Sequence changes in a nanobody designed against ribosomal protein bS6

The target was small ribosomal subunit protein bS6 from the unclassified Microgenomates group.

Target sequence: MNQYELTIIVPATAESVASLKEVIKKLITAFKGKIIEEMDWGERSLAYAIAKYDKGFYLHFLVELPQAAVNDLEKKVRQQKGIIRSLLVKKQ

Starting nanobody, numbered sequentially: QVQLQESGGGLVQAGGSLRLSCAASGRTDSLNFMGWFRQAPGKEREFVAAVNWSIGSTYYADSVKGRFTISRDNAKNTVFLQMNSLKPEDTAVYYCAGFRAFNIRTGRPVNAYWGKGTQVTVSS

Structure prediction before any mutation:
């Protein structure tokens, strides 16, 4: 298992932050991942408006994942309704 | 630079209540969170409670859940900590903090500004 950083931008509302956090945590577990660190970075302006959003709430996870699960997790996260943007990169 | 001014500390009997206030001034637009930390003599400073400034999400240490409530007044750039059912173990200097990000698992703030602290003493 290697370490990965998952950064997620969601709508800046309490409901979206709470619900999408739970969805992402369940996906990480479903792909045999473990959450090592969980950071709330807060609201930031987006470089470009995405759909109706010019601001987003940034969530950051440090996770351990099997190498074989990385591409599939990334695809599933990108497919989640409500997520503005996501990025999954290897830490090391 | 950010300035933080705490008030509301004091001496109270166990089972009693106190309300702490912290007013923020200066360049507060860089803060995403405000919160409270405490330090008892001979111990490390520990997380108590935080609130996200933009969306109002709240975070609590396990030791204070159900007894303490953090809230904010947007118009005054002020956060409050309502402390109920106080125990002698709650005795500490309480520090207000403003910070950019928050590690939920360790309670550690990122890029924090700190107030000078206010003493809370809970007698048995």
């Amino acid at each position: 298992m290697n370490q990965y950083e998952l950064t997620i931008i969601v709508p800046a509302t309490a409901e979206s932050v709470a619900s999408l956090k739970e969805v992402i945590k369940k996906l990480i577990t479903a792909f045999k991942g473990k959450i090592i660190e969980e950071m709330d970075w807060g609201e930031r302006s987006l470089a470009y408006a995405i759909a109706k959003y010019d601001k987003g709430f940034y969530l950051h996870f440090l996770v351990e994942l099997p190498q074989a699960a990385v591409n599939d997790l990334e695809k599933k996260v990108r497919q989640q309704k409500g997520i503005i943007r996501s990025l999954l990169v290897k830490k090391q | 630079q950010v300035q933080l001014q705490e008030s509301g500390g004091g001496l109270v009997q166990a089972g009693g209540s106190l309300r702490l206030s912290c007013a923020a001034s200066g360049r507060t637009d860089s803060l995403n969170f405000m919160g409270w930390f405490r330090q008892a003599p001979g111990k490390e400073r520990e997380f108590v409670a935080a609130v996200n400034w933009s969306i109002g999400s709240t975070y609590y240490a396990d030791s204070v859940k159900g007894r303490f409530t953090i809230s904010r007044d947007n118009a005054k750039n002020t956060v409050f900590l309502q402390m109920n059912s106080l125990k002698p173990e709650d005795t500490a200097v309480y520090y207000c903090a403003g910070f950019r990000a928050f590690n939920i698992r360790t309670g550690r703030p990122v890029n924090a500004y700190w107030g000078k602290g206010t003493q809370v003493t809970v007698s048995s």

All structures and effects described here came from computer prediction, and real binding may differ.

The first candidate combined I55T and S57V in the nanobody's CDR2. I55 had packed against the target's A12, T13, V17 and F57, while the binder's S57 only grazed target A14. Predicted affinity fell relative to the starting design, which remained the parent. No reliable pose emerged. A threonine hydroxyl may have suited this largely nonpolar patch poorly, although the two mutations could not be separated.

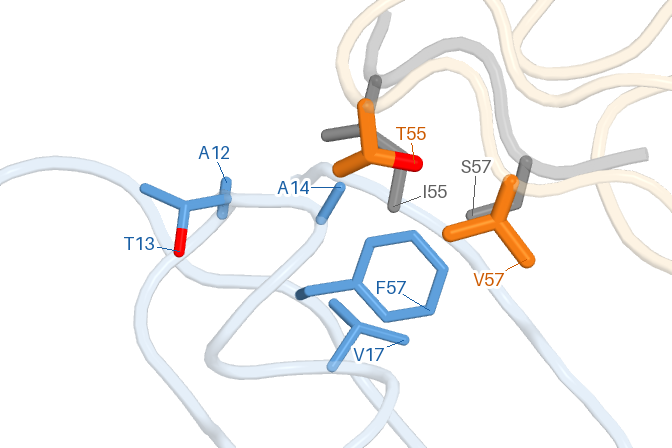
I55T and S57V near target A12, T13, A14, V17 and F57, with old side chains gray, new ones orange and target residues blue. Here and below, any dashes link polar atoms that lie close in one sampled model; the discussion ignores those that don't recur across predictions.

N103D and I104Y altered CDR3. N103 had rested on target M39, and I104 had formed a backbone-to-backbone hydrogen bond with target E38 while packing on E38 and D40. This candidate scored below the parent and was dropped. Its placement on the target was uncertain. An added negative charge beside an acidic strand could have been responsible, as could the bulk of tyrosine.

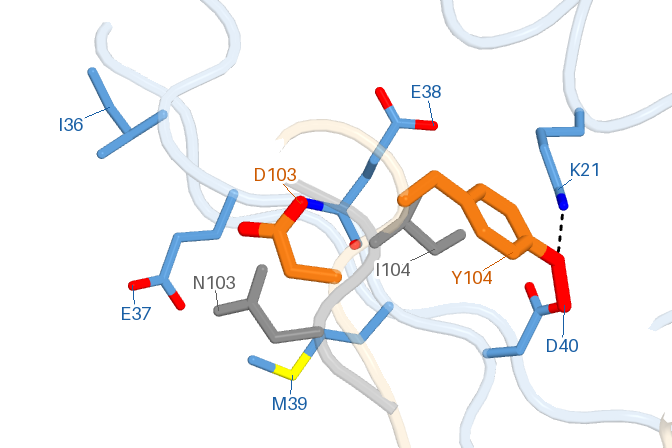
N103D and I104Y beside target K21 and I36 through D40.

Next, N32Y in CDR1 was paired with F102L in CDR3. N32 had hydrogen-bonded to the backbone of target W41, and F102 had made a main-chain hydrogen bond with target D40. The modelled interaction got stronger, and this candidate became the parent. Y32 packed on target R44, and L102 kept the bond to D40. The binder's F33 also gained contact with target W41 and G42, and its R100 formed a backbone hydrogen bond to R44. This wider engagement probably helped, but neither mutation could be credited alone.

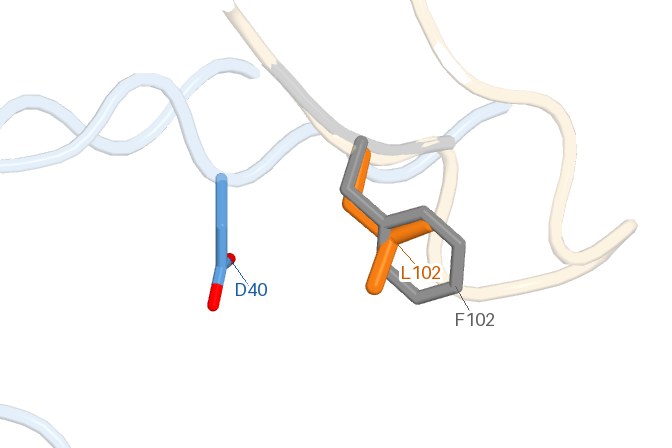
F102L beside target D40.

The single mutation I55D replaced the isoleucine that lay against target A12, T13, V17 and F57. Predicted affinity decreased sharply, and the parent was kept. The complex could not be modelled with confidence. Burying a carboxylate without a charged partner is costly because it must shed water, so the result suggested that this patch needed a nonpolar side chain.

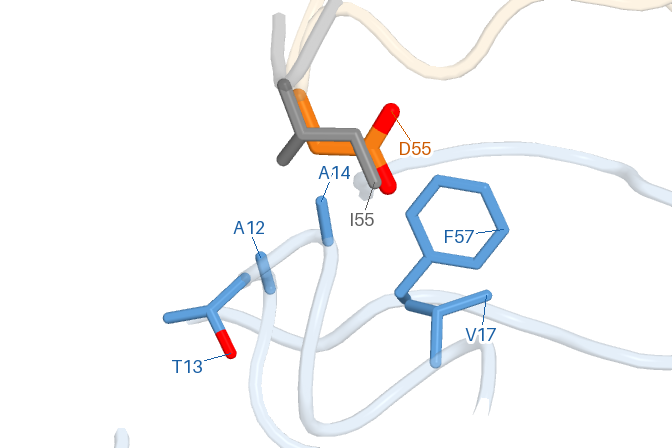
I55D, laid onto the parent's pose, among target A12, T13, A14, V17 and F57.

Y32K exchanged the CDR1 tyrosine that packed on target R44. Predicted affinity rose, and the lysine was carried forward. K32 still packed on R44 and added a hydrogen bond to the backbone of target E43, although the binder's F33 lost contact with W41 and G42. A slimmer side chain may have fitted this stretch of strand better than an aromatic ring did.

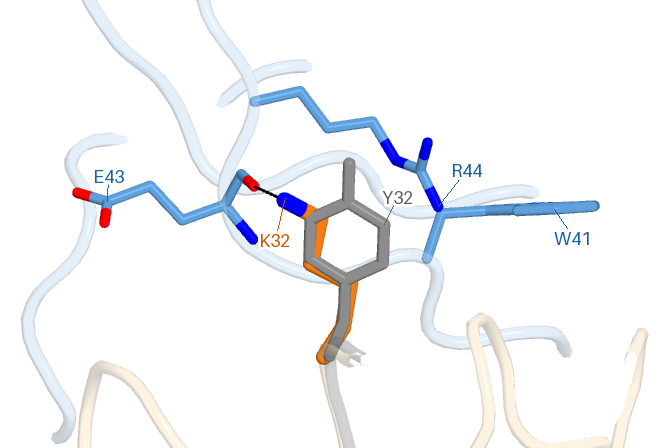
Y32K near target W41, E43 and R44.

W53L and I55V were made together in CDR2. W53 had no consistent contact with the target, whereas I55 touched target A12, T13, V17 and F57. The candidate scored about level with the parent, which was retained. L53 likewise made no lasting contact, and V55 kept all of the isoleucine's partners except V17. Valine has nearly the shape of threonine but no hydroxyl, so its tolerance supported a preference for hydrocarbon here.

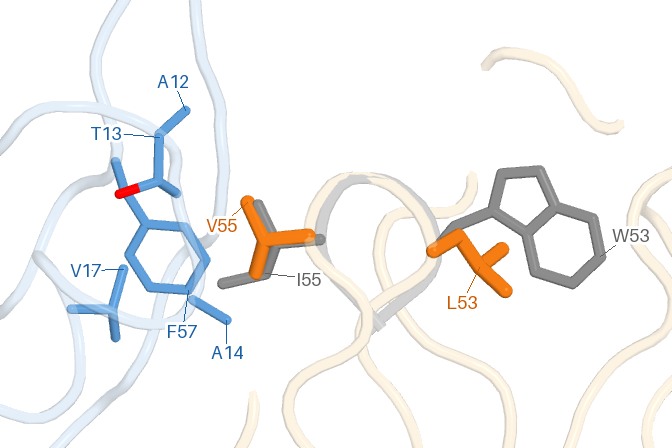
W53L and I55V with target A12, T13, A14, V17 and F57.

Another candidate carried K32D and L102F. K32 had engaged the target's E43 backbone and R44, and L102 had bonded through its main chain to target D40. The modelled interaction became much weaker, so both mutations were discarded. D32 formed a salt bridge with R44 but lost the E43 bond, while F102 kept the D40 bond. The binder's R105 packed on target E37 and paired with E38, but also approached the like-charged K25. Two new salt bridges thus did not ensure a better prediction. Aspartate may have been unwelcome near acidic E43, or leucine may have fitted position 102 better.

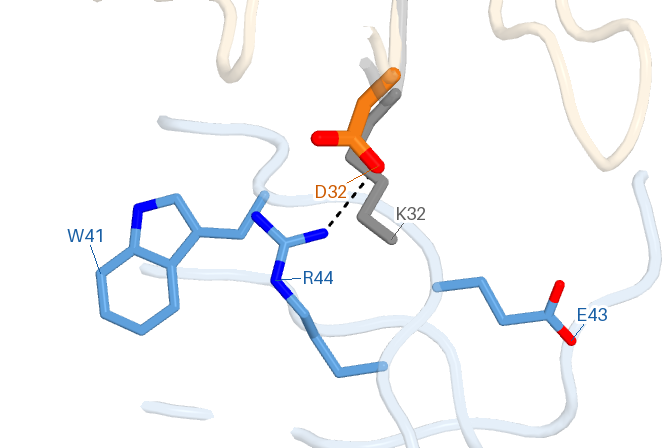
K32D near target W41, E43 and R44.

K32N and I55G changed both the lysine lying along target E43 and R44 and the isoleucine covering target A12, T13, V17 and F57. The result scored far below the parent and was set aside. No dependable binding geometry was found. Asparagine at 32 had been compatible with a defined pose in the starting design, so suspicion fell mainly on glycine, which offers no side chain for packing and makes a loop more flexible.

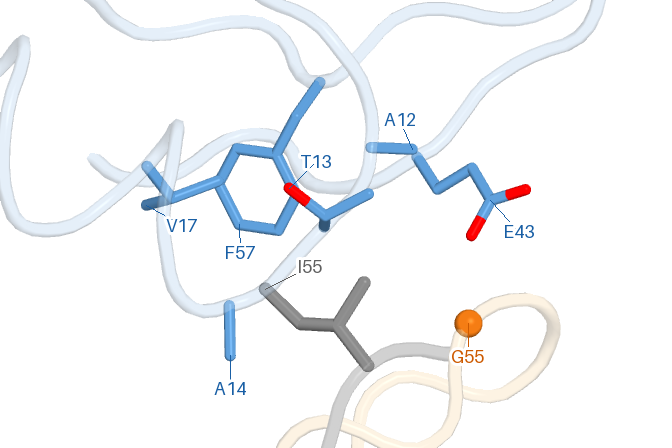
I55G with target A12, T13, A14, V17, E43 and F57.

S57T in CDR2 was combined with A101P in CDR3. The serine had brushed target A14, and the alanine had packed on target W41. Predicted affinity fell steeply, leaving the parent unchanged. The pose was again unresolved. Proline restricts the backbone and might have distorted CDR3 just before its bonds to the target strand, though a cost from threonine could not be excluded.

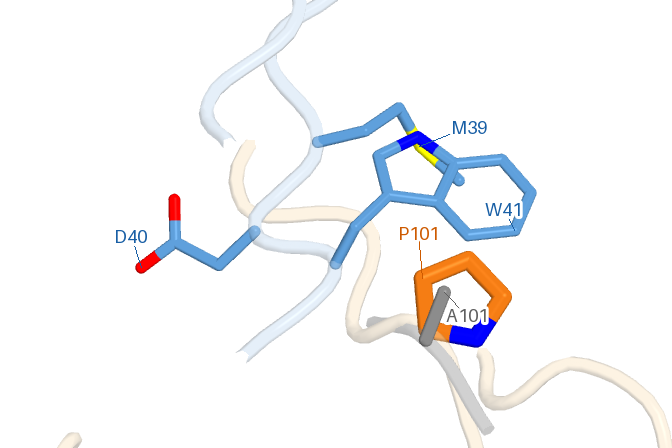
A101P beside target M39, D40 and W41.

K32I and S54M altered two binder residues near target E43. K32 had bonded to its backbone and packed on R44, while S54 had packed against E43 itself. Predicted affinity decreased, and the pair was not kept. I32 only skimmed target W41, G42 and E43. M54 still touched E43, but the binder's N52 lost contact with target F57. Either the loss of lysine's contacts or crowding by methionine could have explained the decline.

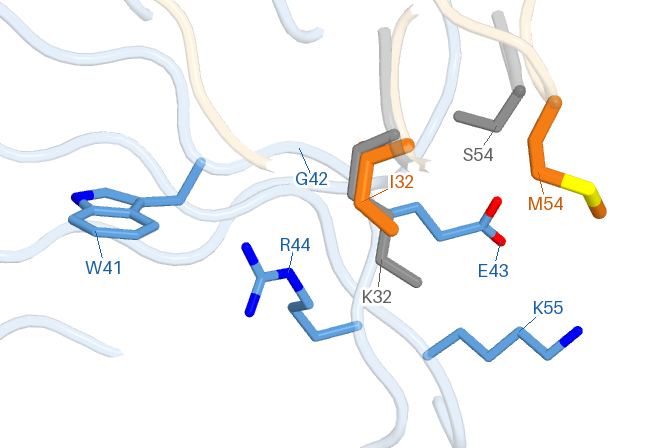
K32I and S54M near target W41, G42, E43, R44 and K55.

S57L and R100Q came next. The binder's S57 had made only glancing contact with target A14, and R100 had formed a backbone hydrogen bond to target R44. Predicted affinity increased, making this the new parent. L57 packed on A14 and V17 in the target helix, while I55 gave up its V17 contact. Q100 preserved the R44 bond, and F33 regained target W41 and G42. Leucine probably covered the helix better, and glutamine removed a positive charge near R44, but their contributions were not isolated.

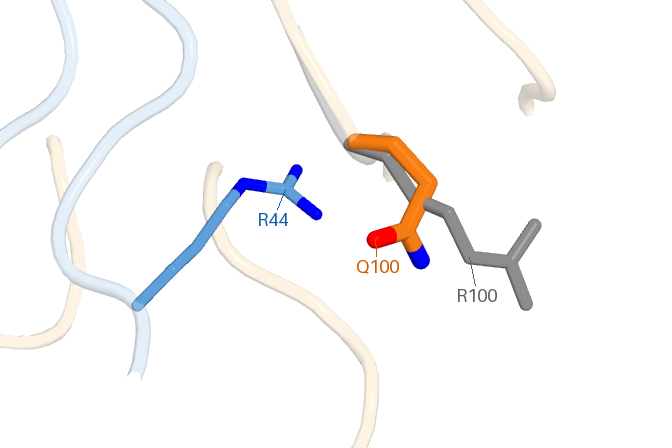
R100Q beside target R44.

In CDR3, I104K was paired with R105V. I104 had lain on target E38 and D40, bonded to the E38 backbone, and R105 had packed on target I35. The modelled interaction got far weaker, and the parent stood. K104 kept the old contacts and added a salt bridge to E38, but sat close to target K21. V105 touched target E37 instead of I35, and the binder's K32 came near the like-charged R44. Repulsion may have outweighed the salt bridge, and losing the arginine may also have mattered.

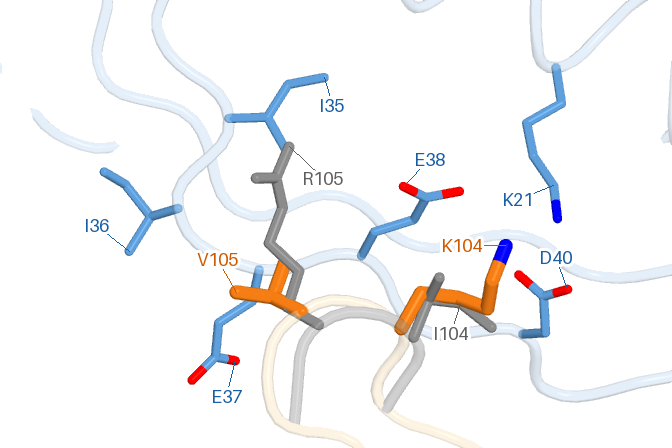
I104K and R105V near target K21, I35 through E38, and D40.

K32I was then made alone, replacing the lysine that contacted the target's E43 backbone and R44. Predicted affinity was essentially unchanged, and the parent kept its lysine. I32 lightly touched target W41 through R44, while the binder's S54 gained a hydrogen bond to E43. Neither lysine's charge nor its hydrogen bond therefore seemed essential. This pointed to S54M as the likelier cost in the earlier pair, although the parent had since changed.

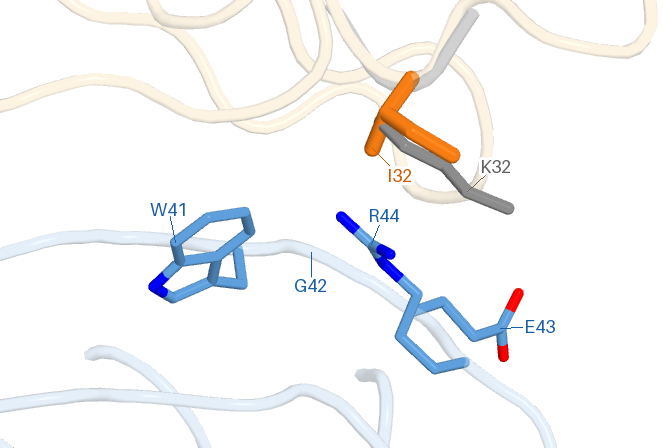
K32I along target W41, G42, E43 and R44.

I104H and V110Y changed the CDR3 isoleucine on target E38 and D40 and the valine that packed on target W41. This candidate scored well below the parent and was rejected. H104 kept the E38 contacts and hydrogen-bonded to target K21 and D40, but no longer packed on D40. Y110 lay on target M39 rather than W41. The new polar bonds apparently did not repay the altered packing at one or both positions.

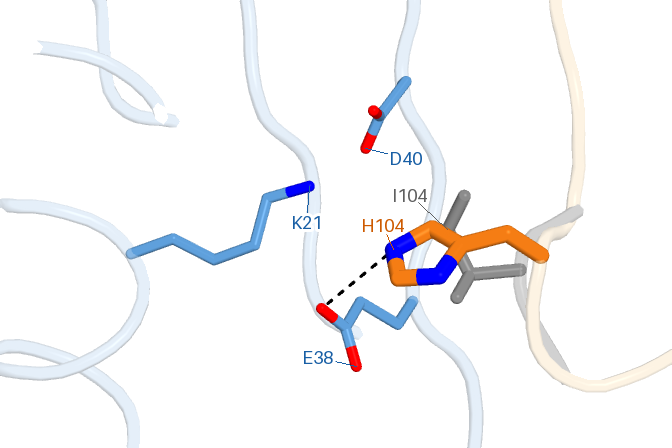
I104H among target K21, E38 and D40.

F33W in CDR1 was combined with I104M. F33 had covered target D40, W41 and G42, and I104 had rested on E38 and D40. Predicted affinity fell by a large margin, so neither mutation was adopted. W33 bonded to the backbones of D40 and W41 but packed only on D40, while M104 kept the isoleucine's contacts. The binder's Y59, Q100 and V110 gained contacts with target K21, W41 and M39, respectively, but K32 and Q100 both let go of R44. The larger ring may have shifted the loops, or flexible methionine may have fitted less snugly.

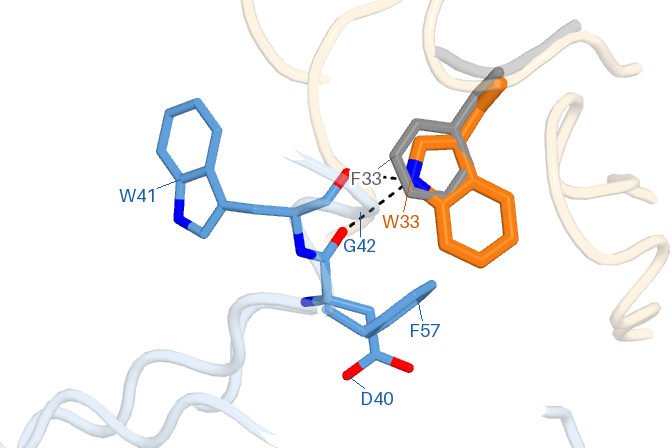
F33W beside target D40, W41, G42 and F57.

L102W and I104L changed the two CDR3 residues whose main chains bonded to target D40 and E38. The modelled interaction weakened greatly, and the parent was retained. Both bonds survived, L104 added packing on target M39, and S54 bonded to E43, but the binder's K32 lost its contacts with E43 and R44. The local contacts did not readily explain so large a loss. Tryptophan's bulk or leucine's different branching may have strained the loop.

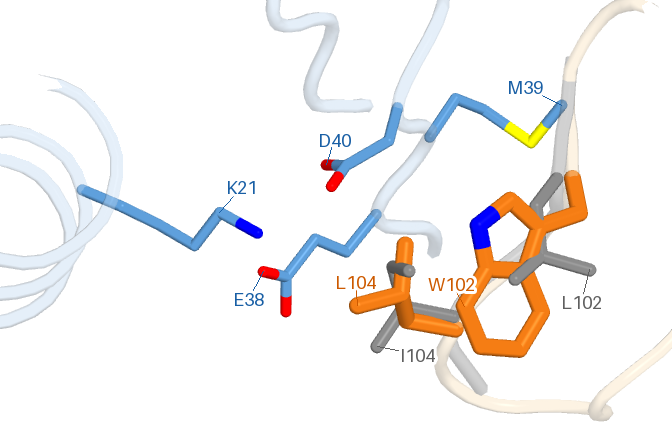
L102W and I104L near target K21, E38, M39 and D40.

The best design overall was the parent established by S57L and R100Q. It carried N32K, S57L, R100Q and F102L, had a confidently modelled interface, and scored far above the starting nanobody.

Final sequence: QVQLQESGGGLVQAGGSLRLSCAASGRTDSLKFMGWFRQAPGKEREFVAAVNWSIGLTYYADSVKGRFTISRDNAKNTVFLQMNSLKPEDTAVYYCAGFQALNIRTGRPVNAYWGKGTQVTVSS

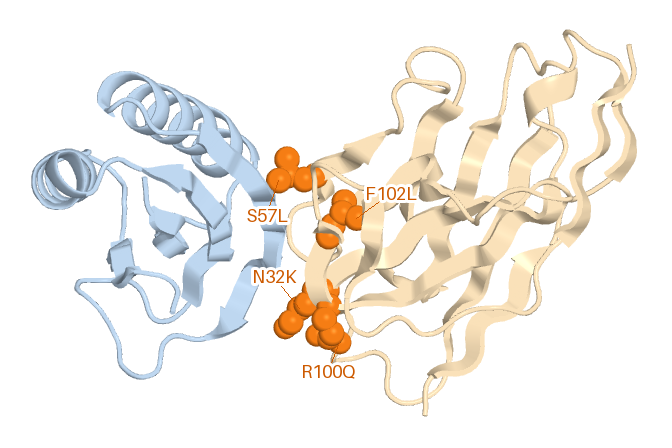
The final complex, with the target pale blue, the binder pale orange and side chains that differ from the start as orange spheres.

The predictions favored a binder that held two parts of bS6. Along the target strand, binder L102 and I104 made backbone bonds to D40 and E38, supported by F33 and Y59 at D40, small nonpolar A101 and V110 at W41, and Q100 at R44. Position 32 accepted lysine or isoleucine, and a small serine seemed preferable at 54. On the target patch formed by A12, T13, A14, V17 and F57, the predictions favored branched hydrocarbon: isoleucine or valine at binder position 55, and probably leucine at 57.

The clearest thing to avoid was aspartate at 55. Threonine or glycine there, aspartate at 32, proline at 101, larger aromatics at 33, 102 or 110, and every tested replacement of I104 also accompanied lower predicted affinity, though always alongside another mutation. Added salt bridges and hydrogen bonds were unreliable guides, and the predictions appeared to favor close nonpolar packing around an undisturbed backbone pairing.